Mutational analysis of an antibody Fv against an HNH domain-containing protein

The surface covered by the antibody was formed mainly by two helical segments and an adjoining loop of an HNH domain-containing protein from Eubacteriales. It combined basic side chains, accessible backbone groups and small nonpolar patches. No experiments were used, and all structures and effects on binding were predicted by computation.

Target sequence: MTERLLNWLKSLIASGDVHPFYCSSQWVRLSHEVLDMDKHECQICKQRGRYRRADLVHHVNHVKDAPERALDIWYTDADGNRKRNLISVCKDCHETVCHPERMRKCSGGAPLTIERWD

Starting Fv: VH: EVQLLESGGGLVQPGGSLRLSCAASGFTEGISYESWVRQAPGKGLEWVSSISTSGGTTYYADSVKGRFTISRDNSKNTLYLQMNSLRAEDTAVYYCAREDWYFGFPATVIIVWGQGTTVTVSS VL: QAVLTQPASLSASPGASASLTCTLRSGISIDQYAFYWYQQKPGSPPQYLLRYGPDSKKQQGSGVPSRFSGSKDASANAGILLISGLQSEDEADYYCMIFDGPGMVFGGGTKLTVL

Modelled complex:
Amino acid sequence: MTERLLNWLKSLIASGDVHPFYCSSQWVRLSHEVLDMDKHECQICKQRGRYRRADLVHHVNHVKDAPERALDIWYTDADGNRKRNLISVCKDCHETVCHPERMRKCSGGAPLTIERWD
Amino acid sequence: EVQLLESGGGLVQPGGSLRLSCAASGFTEGISYESWVRQAPGKGLEWVSSISTSGGTTYYADSVKGRFTISRDNSKNTLYLQMNSLRAEDTAVYYCAREDWYFGFPATVIIVWGQGTTVTVSS
Amino acid sequence: QAVLTQPASLSASPGASASLTCTLRSGISIDQYAFYWYQQKPGSPPQYLLRYGPDSKKQQGSGVPSRFSGSKDASANAGILLISGLQSEDEADYYCMIFDGPGMVFGGGTKLTVL
Repeated sequence: MTERLLNWLKSLIASGDVHPFYCSSQWVRLSHEVLDMDKHECQICKQRGRYRRADLVHHVNHVKDAPERALDIWYTDADGNRKRNLISVCKDCHETVCHPERMRKCSGGAPLTIERWD
Repeated sequence: EVQLLESGGGLVQPGGSLRLSCAASGFTEGISYESWVRQAPGKGLEWVSSISTSGGTTYYADSVKGRFTISRDNSKNTLYLQMNSLRAEDTAVYYCAREDWYFGFPATVIIVWGQGTTVTVSS
Repeated sequence: QAVLTQPASLSASPGASASLTCTLRSGISIDQYAFYWYQQKPGSPPQYLLRYGPDSKKQQGSGVPSRFSGSKDASANAGILLISGLQSEDEADYYCMIFDGPGMVFGGGTKLTVL
């Protein structure tokens, strides 16, 4: 992540609206890469032995808490273990397990969320 | 050395209430499900309720909906089951269980069970 | 709603093999399910043995001997636990489980006797 992008993201967090980050070309490209890496399989459903199509990418380390990791697929925890920071999830798991922020459509582009989940 | 320790079982009359606790230790921080599973005397295992650890979303078997409430105190890493309007058919050993998810390659899951706590509902 | 059916009992000799079945009711395909297997001895909580599926993916529980293995029988719509080289300590109750939506569905259990 460049210093310019990190400073921009920090300014979004300070303003209370990180939605523009989720619409950025950097995030959209990375999220598609993560989905492809996960073969569009929900990683939470996979833990429970079910195939479900993933449509979203979830930050295990929330962007507001760790903006410097916002584009990192992996991170190293305090014990030195390498873990996934970005995981592909289905809409249901994102809403029910990940405690998600409400998602909005990006202007002029495909949304990271496909449908409303209510 | 992951551990789950249940407590709060006992003898209660029909229509009574009881609160079960399950203290968890040794788990890595992360998203998961925690569950209550019960086993009536001489019978098989029956899922009762589940909660997501980070999302607070709750699920119930039809047999307990409206009577039981699952909850979690994240600061104490403790799972609860509030049981109200108890019936004789609720008599069982109650186990807590936690899924321990690993998002690596290969992805792995371990379900850790507690030792159980006994609830007896009898006149 | 998913329902899992297991035979109530099974007997086999030491050194032989036991094949424990866990049948998902007709009309619900096993293709998308992982079958979880648990061993329970009297007075103890269930112990995780292994998971088989979805497809041919598998995961052995920590410390579980390789003589325990899982498979699926598509023609029977069933998960299978195979225990080869039976030992007297394998005498226990065996449960299968699948996740069905947010919940767990257990089979009724099979009491394995090693004679």

Residues are numbered sequentially along each chain rather than by an antibody scheme. Antibody residues carry the prefix VH or VL, and unprefixed residues belong to the target.

In the starting model, CDR-H3 lay against the helix running from Q43 to R48, where VH W101 contacted I44, Q47, R48 and the nearby V97, and VH E99 formed a salt bridge with R48. CDR-H2 met T96 and V97, while the light chain covered the loop from G49 to Y51. Each design was made from, and compared with, the best one up to that point, called the working design. Mutations were carried forward only when a design ranked higher.

The first design carried VH T108L, at a CDR-H3 threonine that only grazed Q47. Predicted binding was essentially unchanged. The leucine made the same marginal contact, suggesting that its larger nonpolar surface found little to bury against.

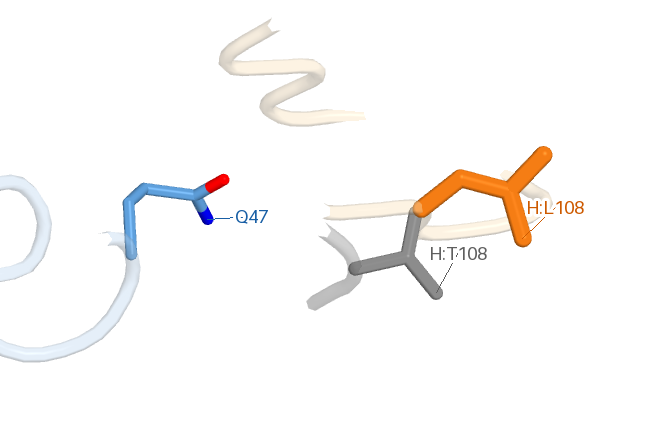
VH T108L beside target Q47, with the old side chain in gray, the new one in orange and target residues in blue. In every panel, a dashed line is a polar contact in that particular model; the text goes by what most predictions agree on, which may be fewer bonds.

VH Y59R replaced a CDR-H2 tyrosine that lay just within reach of T96. The design ranked far lower. It could not be placed reliably on the target, and the tyrosine's slight contact did not explain so large an effect.

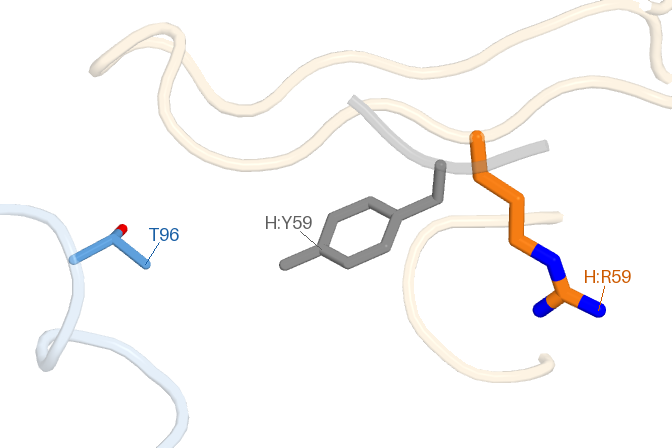
VH Y59R with target T96.

In CDR-H1, VH I31L altered a side chain that rested against I44, V97 and C98. The design ranked about level with the working design and was not kept. Leucine retained V97 and C98 but lost I44, so this patch appeared to tolerate a change in aliphatic branching.

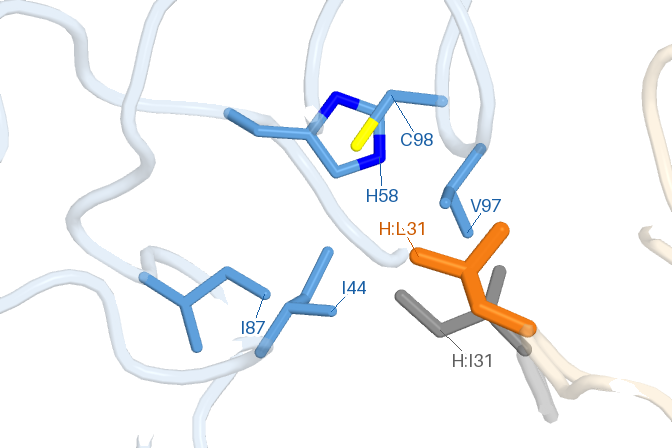
VH I31L among target I44, H58, I87, V97 and C98.

VL G101W put tryptophan at a CDR-L3 glycine that brushed R48 and R50. Predicted binding was reduced, and no dependable model of the complex emerged. The indole may have been too bulky, or the loop may have needed the backbone freedom of glycine.

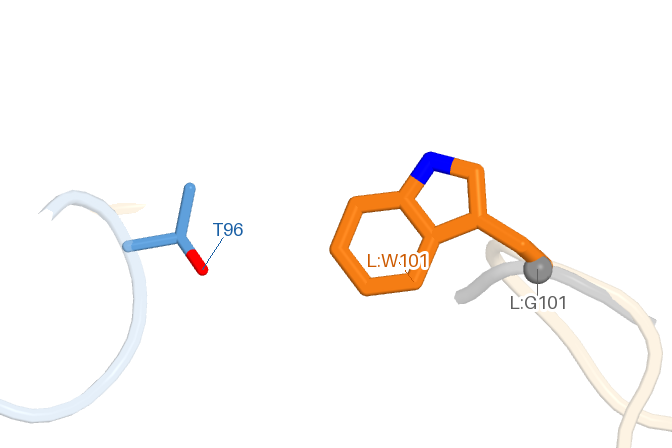
VL G101W overlaid on the working design's pose, with target T96.

The next design combined VL D55V, VL F99L and VL G101D. The aspartate had packed against and hydrogen-bonded to Y51, the phenylalanine had lain against R48, and the glycine had skirted R48 and R50. Together the mutations were expected to hurt binding greatly. The binding geometry was uncertain, and although disturbance on both sides of the target loop was a plausible cause, no single mutation could be blamed.

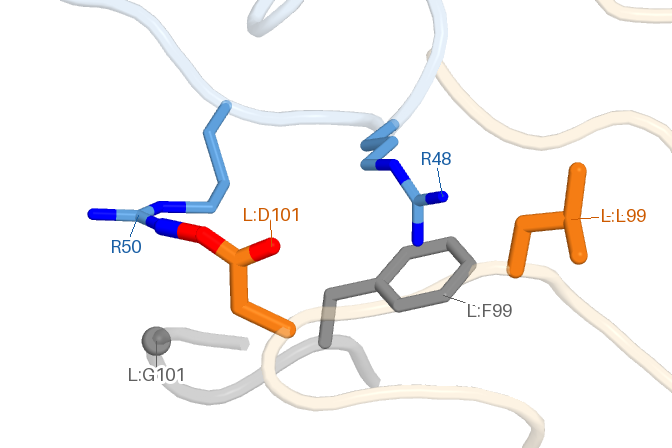
VL G101D and VL F99L with target R48 and R50.

VH F103Q changed the CDR-H3 phenylalanine that nestled among Q43, Q47, R84 and I87. This design ranked far lower and had no well-defined position on the target. The ring probably covered I87 and the aliphatic portions of the surrounding polar side chains in a way that a flexible amide could not.

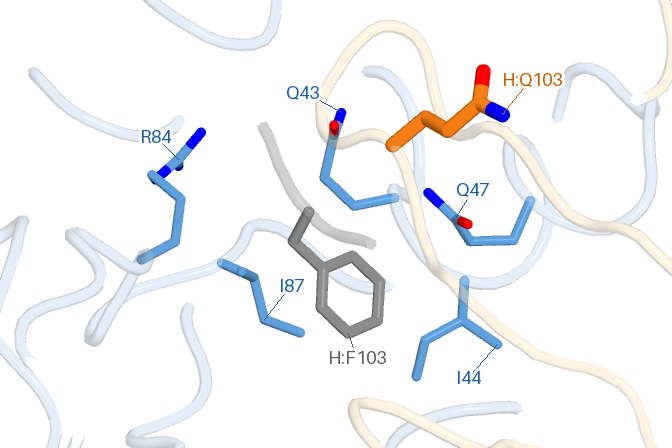
VH F103Q overlaid on the working design's pose, with target Q43, I44, Q47, R84 and I87.

VH G104S, VL Y36H and VL R51Y were introduced together. The CDR-H3 glycine had made glancing contact with W74, while the CDR-L1 tyrosine and the framework arginine both hydrogen-bonded to the Q47 backbone. Predicted binding was sharply reduced, and new contacts could not be assigned. Bonds to a backbone depend on precise side-chain reach, which the light-chain replacements may have lacked, although the serine could also have distorted CDR-H3.

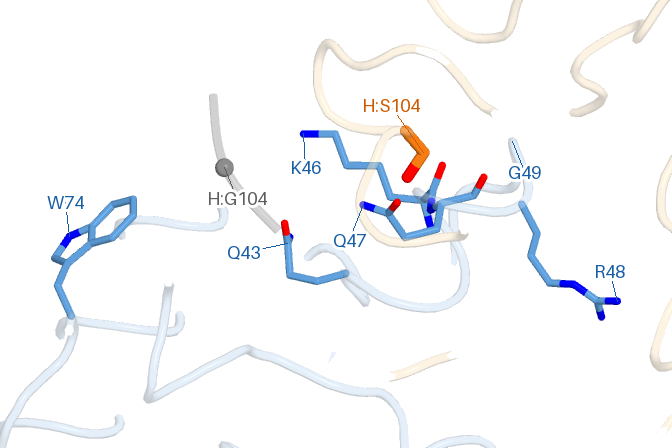
VH G104S overlaid on the working design's pose, with target Q43, K46, Q47, R48, G49 and W74.

Another design joined VH S54L, VH F103E and VL F99Q. The CDR-H2 serine had bonded to the V97 backbone, the heavy-chain phenylalanine had occupied the site beside I87, and the light-chain one had flanked R48. It ranked far lower, without a trustworthy pose. Exchanging aromatic rings for polar groups probably cost packing, though the individual effects were not separated.

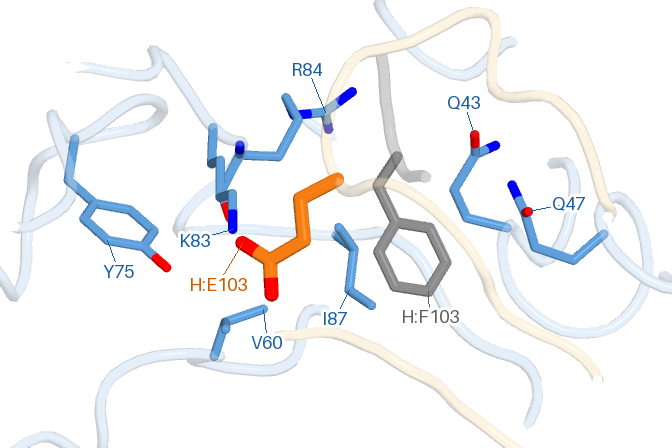
VH F103E overlaid on the working design's pose, with target residues including Q43, Q47, R84 and I87.

VH T57H was paired with VH F103T. The CDR-H2 threonine had contacted T96 and bonded to its backbone, and the phenylalanine had spanned Q43, Q47, R84 and I87. The pair was expected to hurt binding severely, so the starting Fv remained the working design. No reliable complex was obtained. Threonine was probably too short to stand in for the ring, and the histidine may have added to the loss.

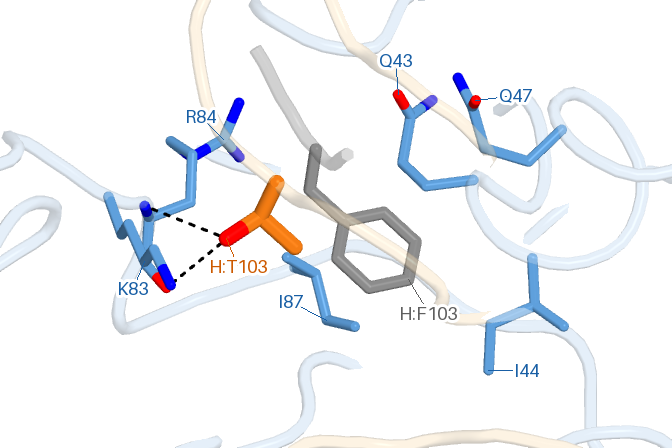
VH F103T with target Q43, I44, Q47, K83, R84 and I87.

VL K57D reversed the charge of a CDR-L2 lysine that sat close to K46. Predicted binding was improved, and this became the working design. The aspartate packed against K46 and Y51 and hydrogen-bonded to Y51, which lost its bond to VL D55. Elsewhere, VH Y102 and VL Y36 gained bonds to the backbones of R82 and G49, respectively. Relief of the repulsion between lysines was a likely reason for the gain.

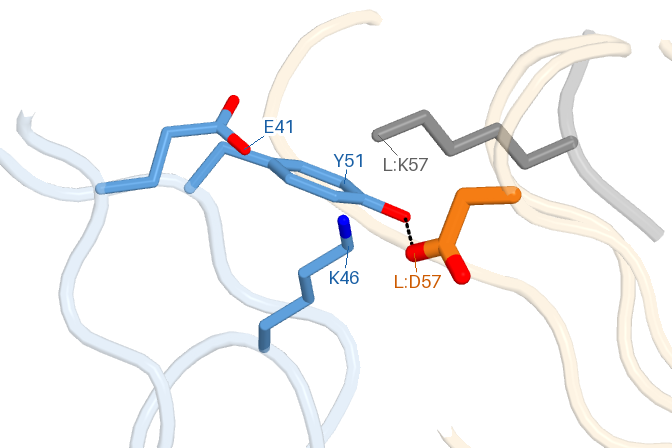
VL K57D with target E41, K46 and Y51.

VL R51L, VL D57R and VL F99L followed. The arginine had bonded to the backbones of K46 and Q47, the aspartate had engaged K46 and Y51, and the phenylalanine had bordered R48. The design ranked far lower and was set aside. The Fv shifted, and neither VL L51 nor VL R57 held a consistent contact, although VL L99 still lay against R48. Lost backbone bonds and the return of positive charge near K46 could both have contributed.

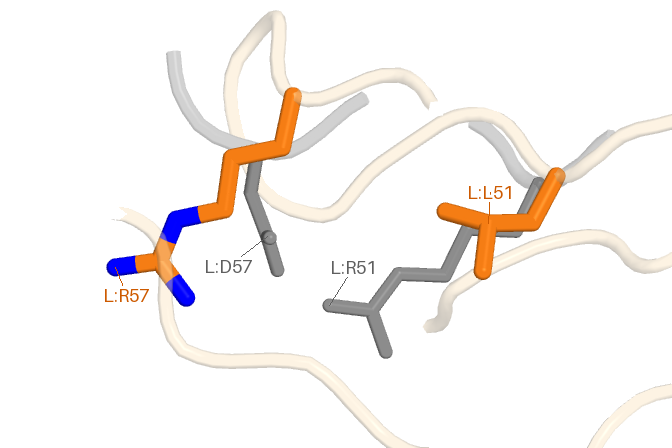
VL D57R and VL R51L, with the earlier binder overlaid on the new pose.

VH S54E and VL Q32E replaced the serine bonded to the V97 backbone and a CDR-L1 glutamine whose own backbone bonded to R50. The pair ranked higher and was carried into the working design. VH E54 now hydrogen-bonded to H62, VH G55 took up a main-chain bond with V97, and VL E32 kept the bond to R50. Added negative charge plausibly suited this basic surface, but neither glutamate was tested alone.

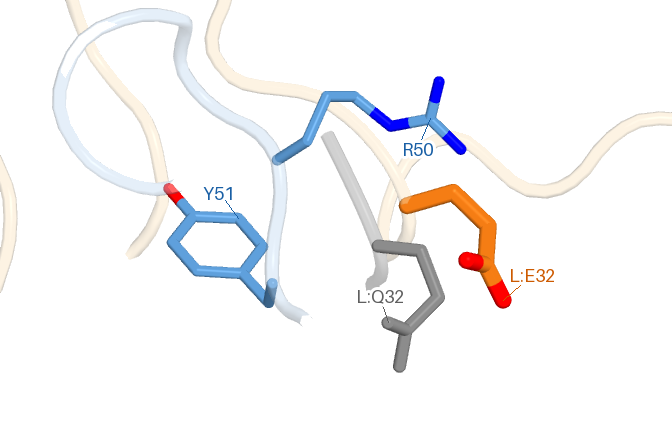
VL Q32E with target R50 and Y51.

VH G30P, VH F105P and VL P102N were then combined. The CDR-H1 glycine had had no persistent contact, the CDR-H3 phenylalanine had touched M37 and W74, and the CDR-L3 proline had bonded to R48 through its backbone. The combination was expected to help binding and became the working design. VH P30 met V60 and VH P105 lay against W74 and R82, whereas VL N102 scarcely reached R48. The backbones of VH F103 and VH T108 gained bonds to R84 and Q47, respectively. The new prolines may have stiffened their loops in favorable shapes, but each mutation's share was unknown.

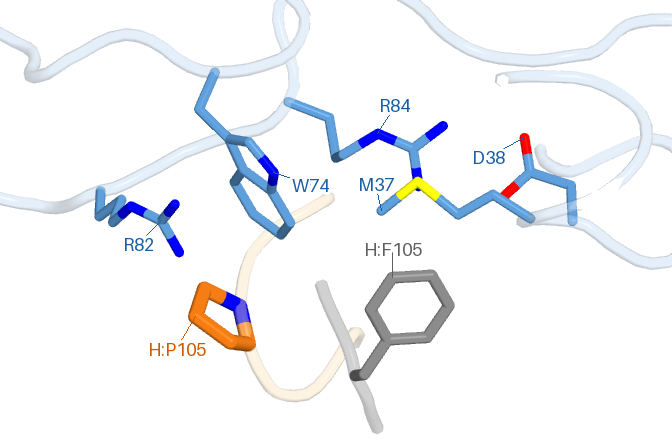
VH F105P with target M37, D38, W74, R82 and R84.

VH T57N and VL D57L changed the threonine bonded to the T96 backbone and the aspartate beside K46 and Y51. Predicted binding was greatly reduced, and neither mutation was kept. The asparagine still touched T96 but bonded to the E95 backbone instead, while the leucine contacted K46 and Q47 and gave up Y51. Removing an acidic hydrogen-bond acceptor beside K46 was a plausible cost, though the CDR-H2 change could also have mattered.

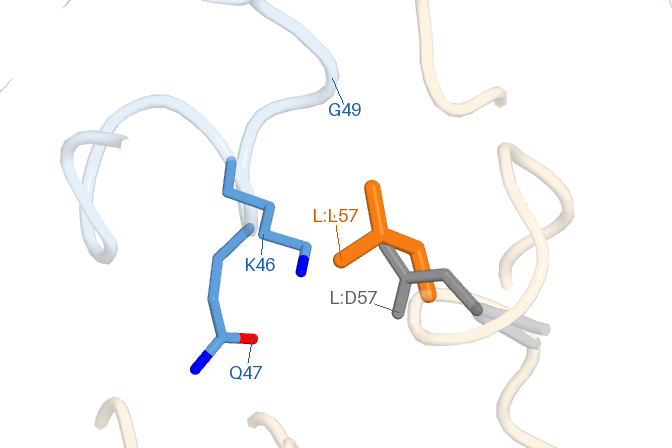
VL D57L with target K46, Q47 and G49, the earlier binder overlaid on the new pose.

The best design overall thus carried VH G30P, VH S54E and VH F105P together with VL Q32E, VL K57D and VL P102N. It ranked far higher than the starting Fv, and its interface was modelled with confidence.

Final Fv: VH: EVQLLESGGGLVQPGGSLRLSCAASGFTEPISYESWVRQAPGKGLEWVSSISTEGGTTYYADSVKGRFTISRDNSKNTLYLQMNSLRAEDTAVYYCAREDWYFGPPATVIIVWGQGTTVTVSS VL: QAVLTQPASLSASPGASASLTCTLRSGISIDEYAFYWYQQKPGSPPQYLLRYGPDSDKQQGSGVPSRFSGSKDASANAGILLISGLQSEDEADYYCMIFDGNGMVFGGGTKLTVL

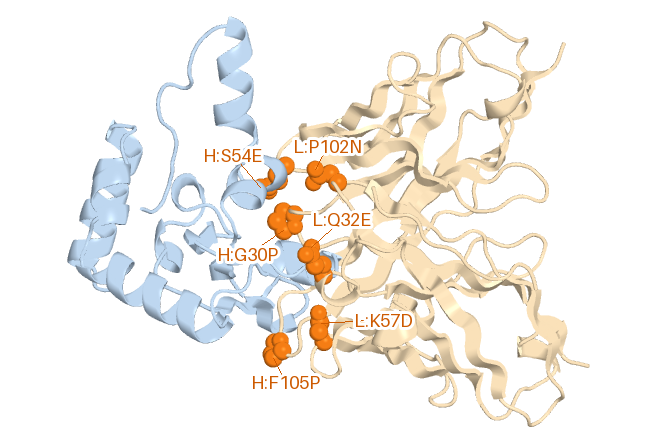
The final complex, with the target in pale blue, the Fv in pale orange and side chains that differ from the start as orange spheres.

Taken together, the predictions favored an aromatic center around the Q43 to R48 helix. VH F103 filled the site beside I87, VH W101 and VH Y33 bridged R48 and V97, and VL F99 flanked R48, whose charge was met by VH E99. The evidence was strongest for VH F103, since every design that replaced it, including a single mutant, ranked far lower. Around this center, the favored designs kept side chains able to hydrogen-bond to the target backbone, at VL Y36, VL R51, VH S52 and VH T57.

At the rim, the predictions favored acidic residues, most clearly VL D57 beside K46 and Y51. In the final model VH E54 also reached H62, VL E32 and VL D100 formed salt bridges with R50, and VH E29 paired with K83. Prolines at VH 30 and VH 105 were favored as part of a combination, and either isoleucine or leucine served at VH 31. The predictions argued against polar residues at VH 103, positive charge at VL 57, arginine at VH 59 and tryptophan at VL 101, the last two showing that a position with little target contact was not necessarily free to change.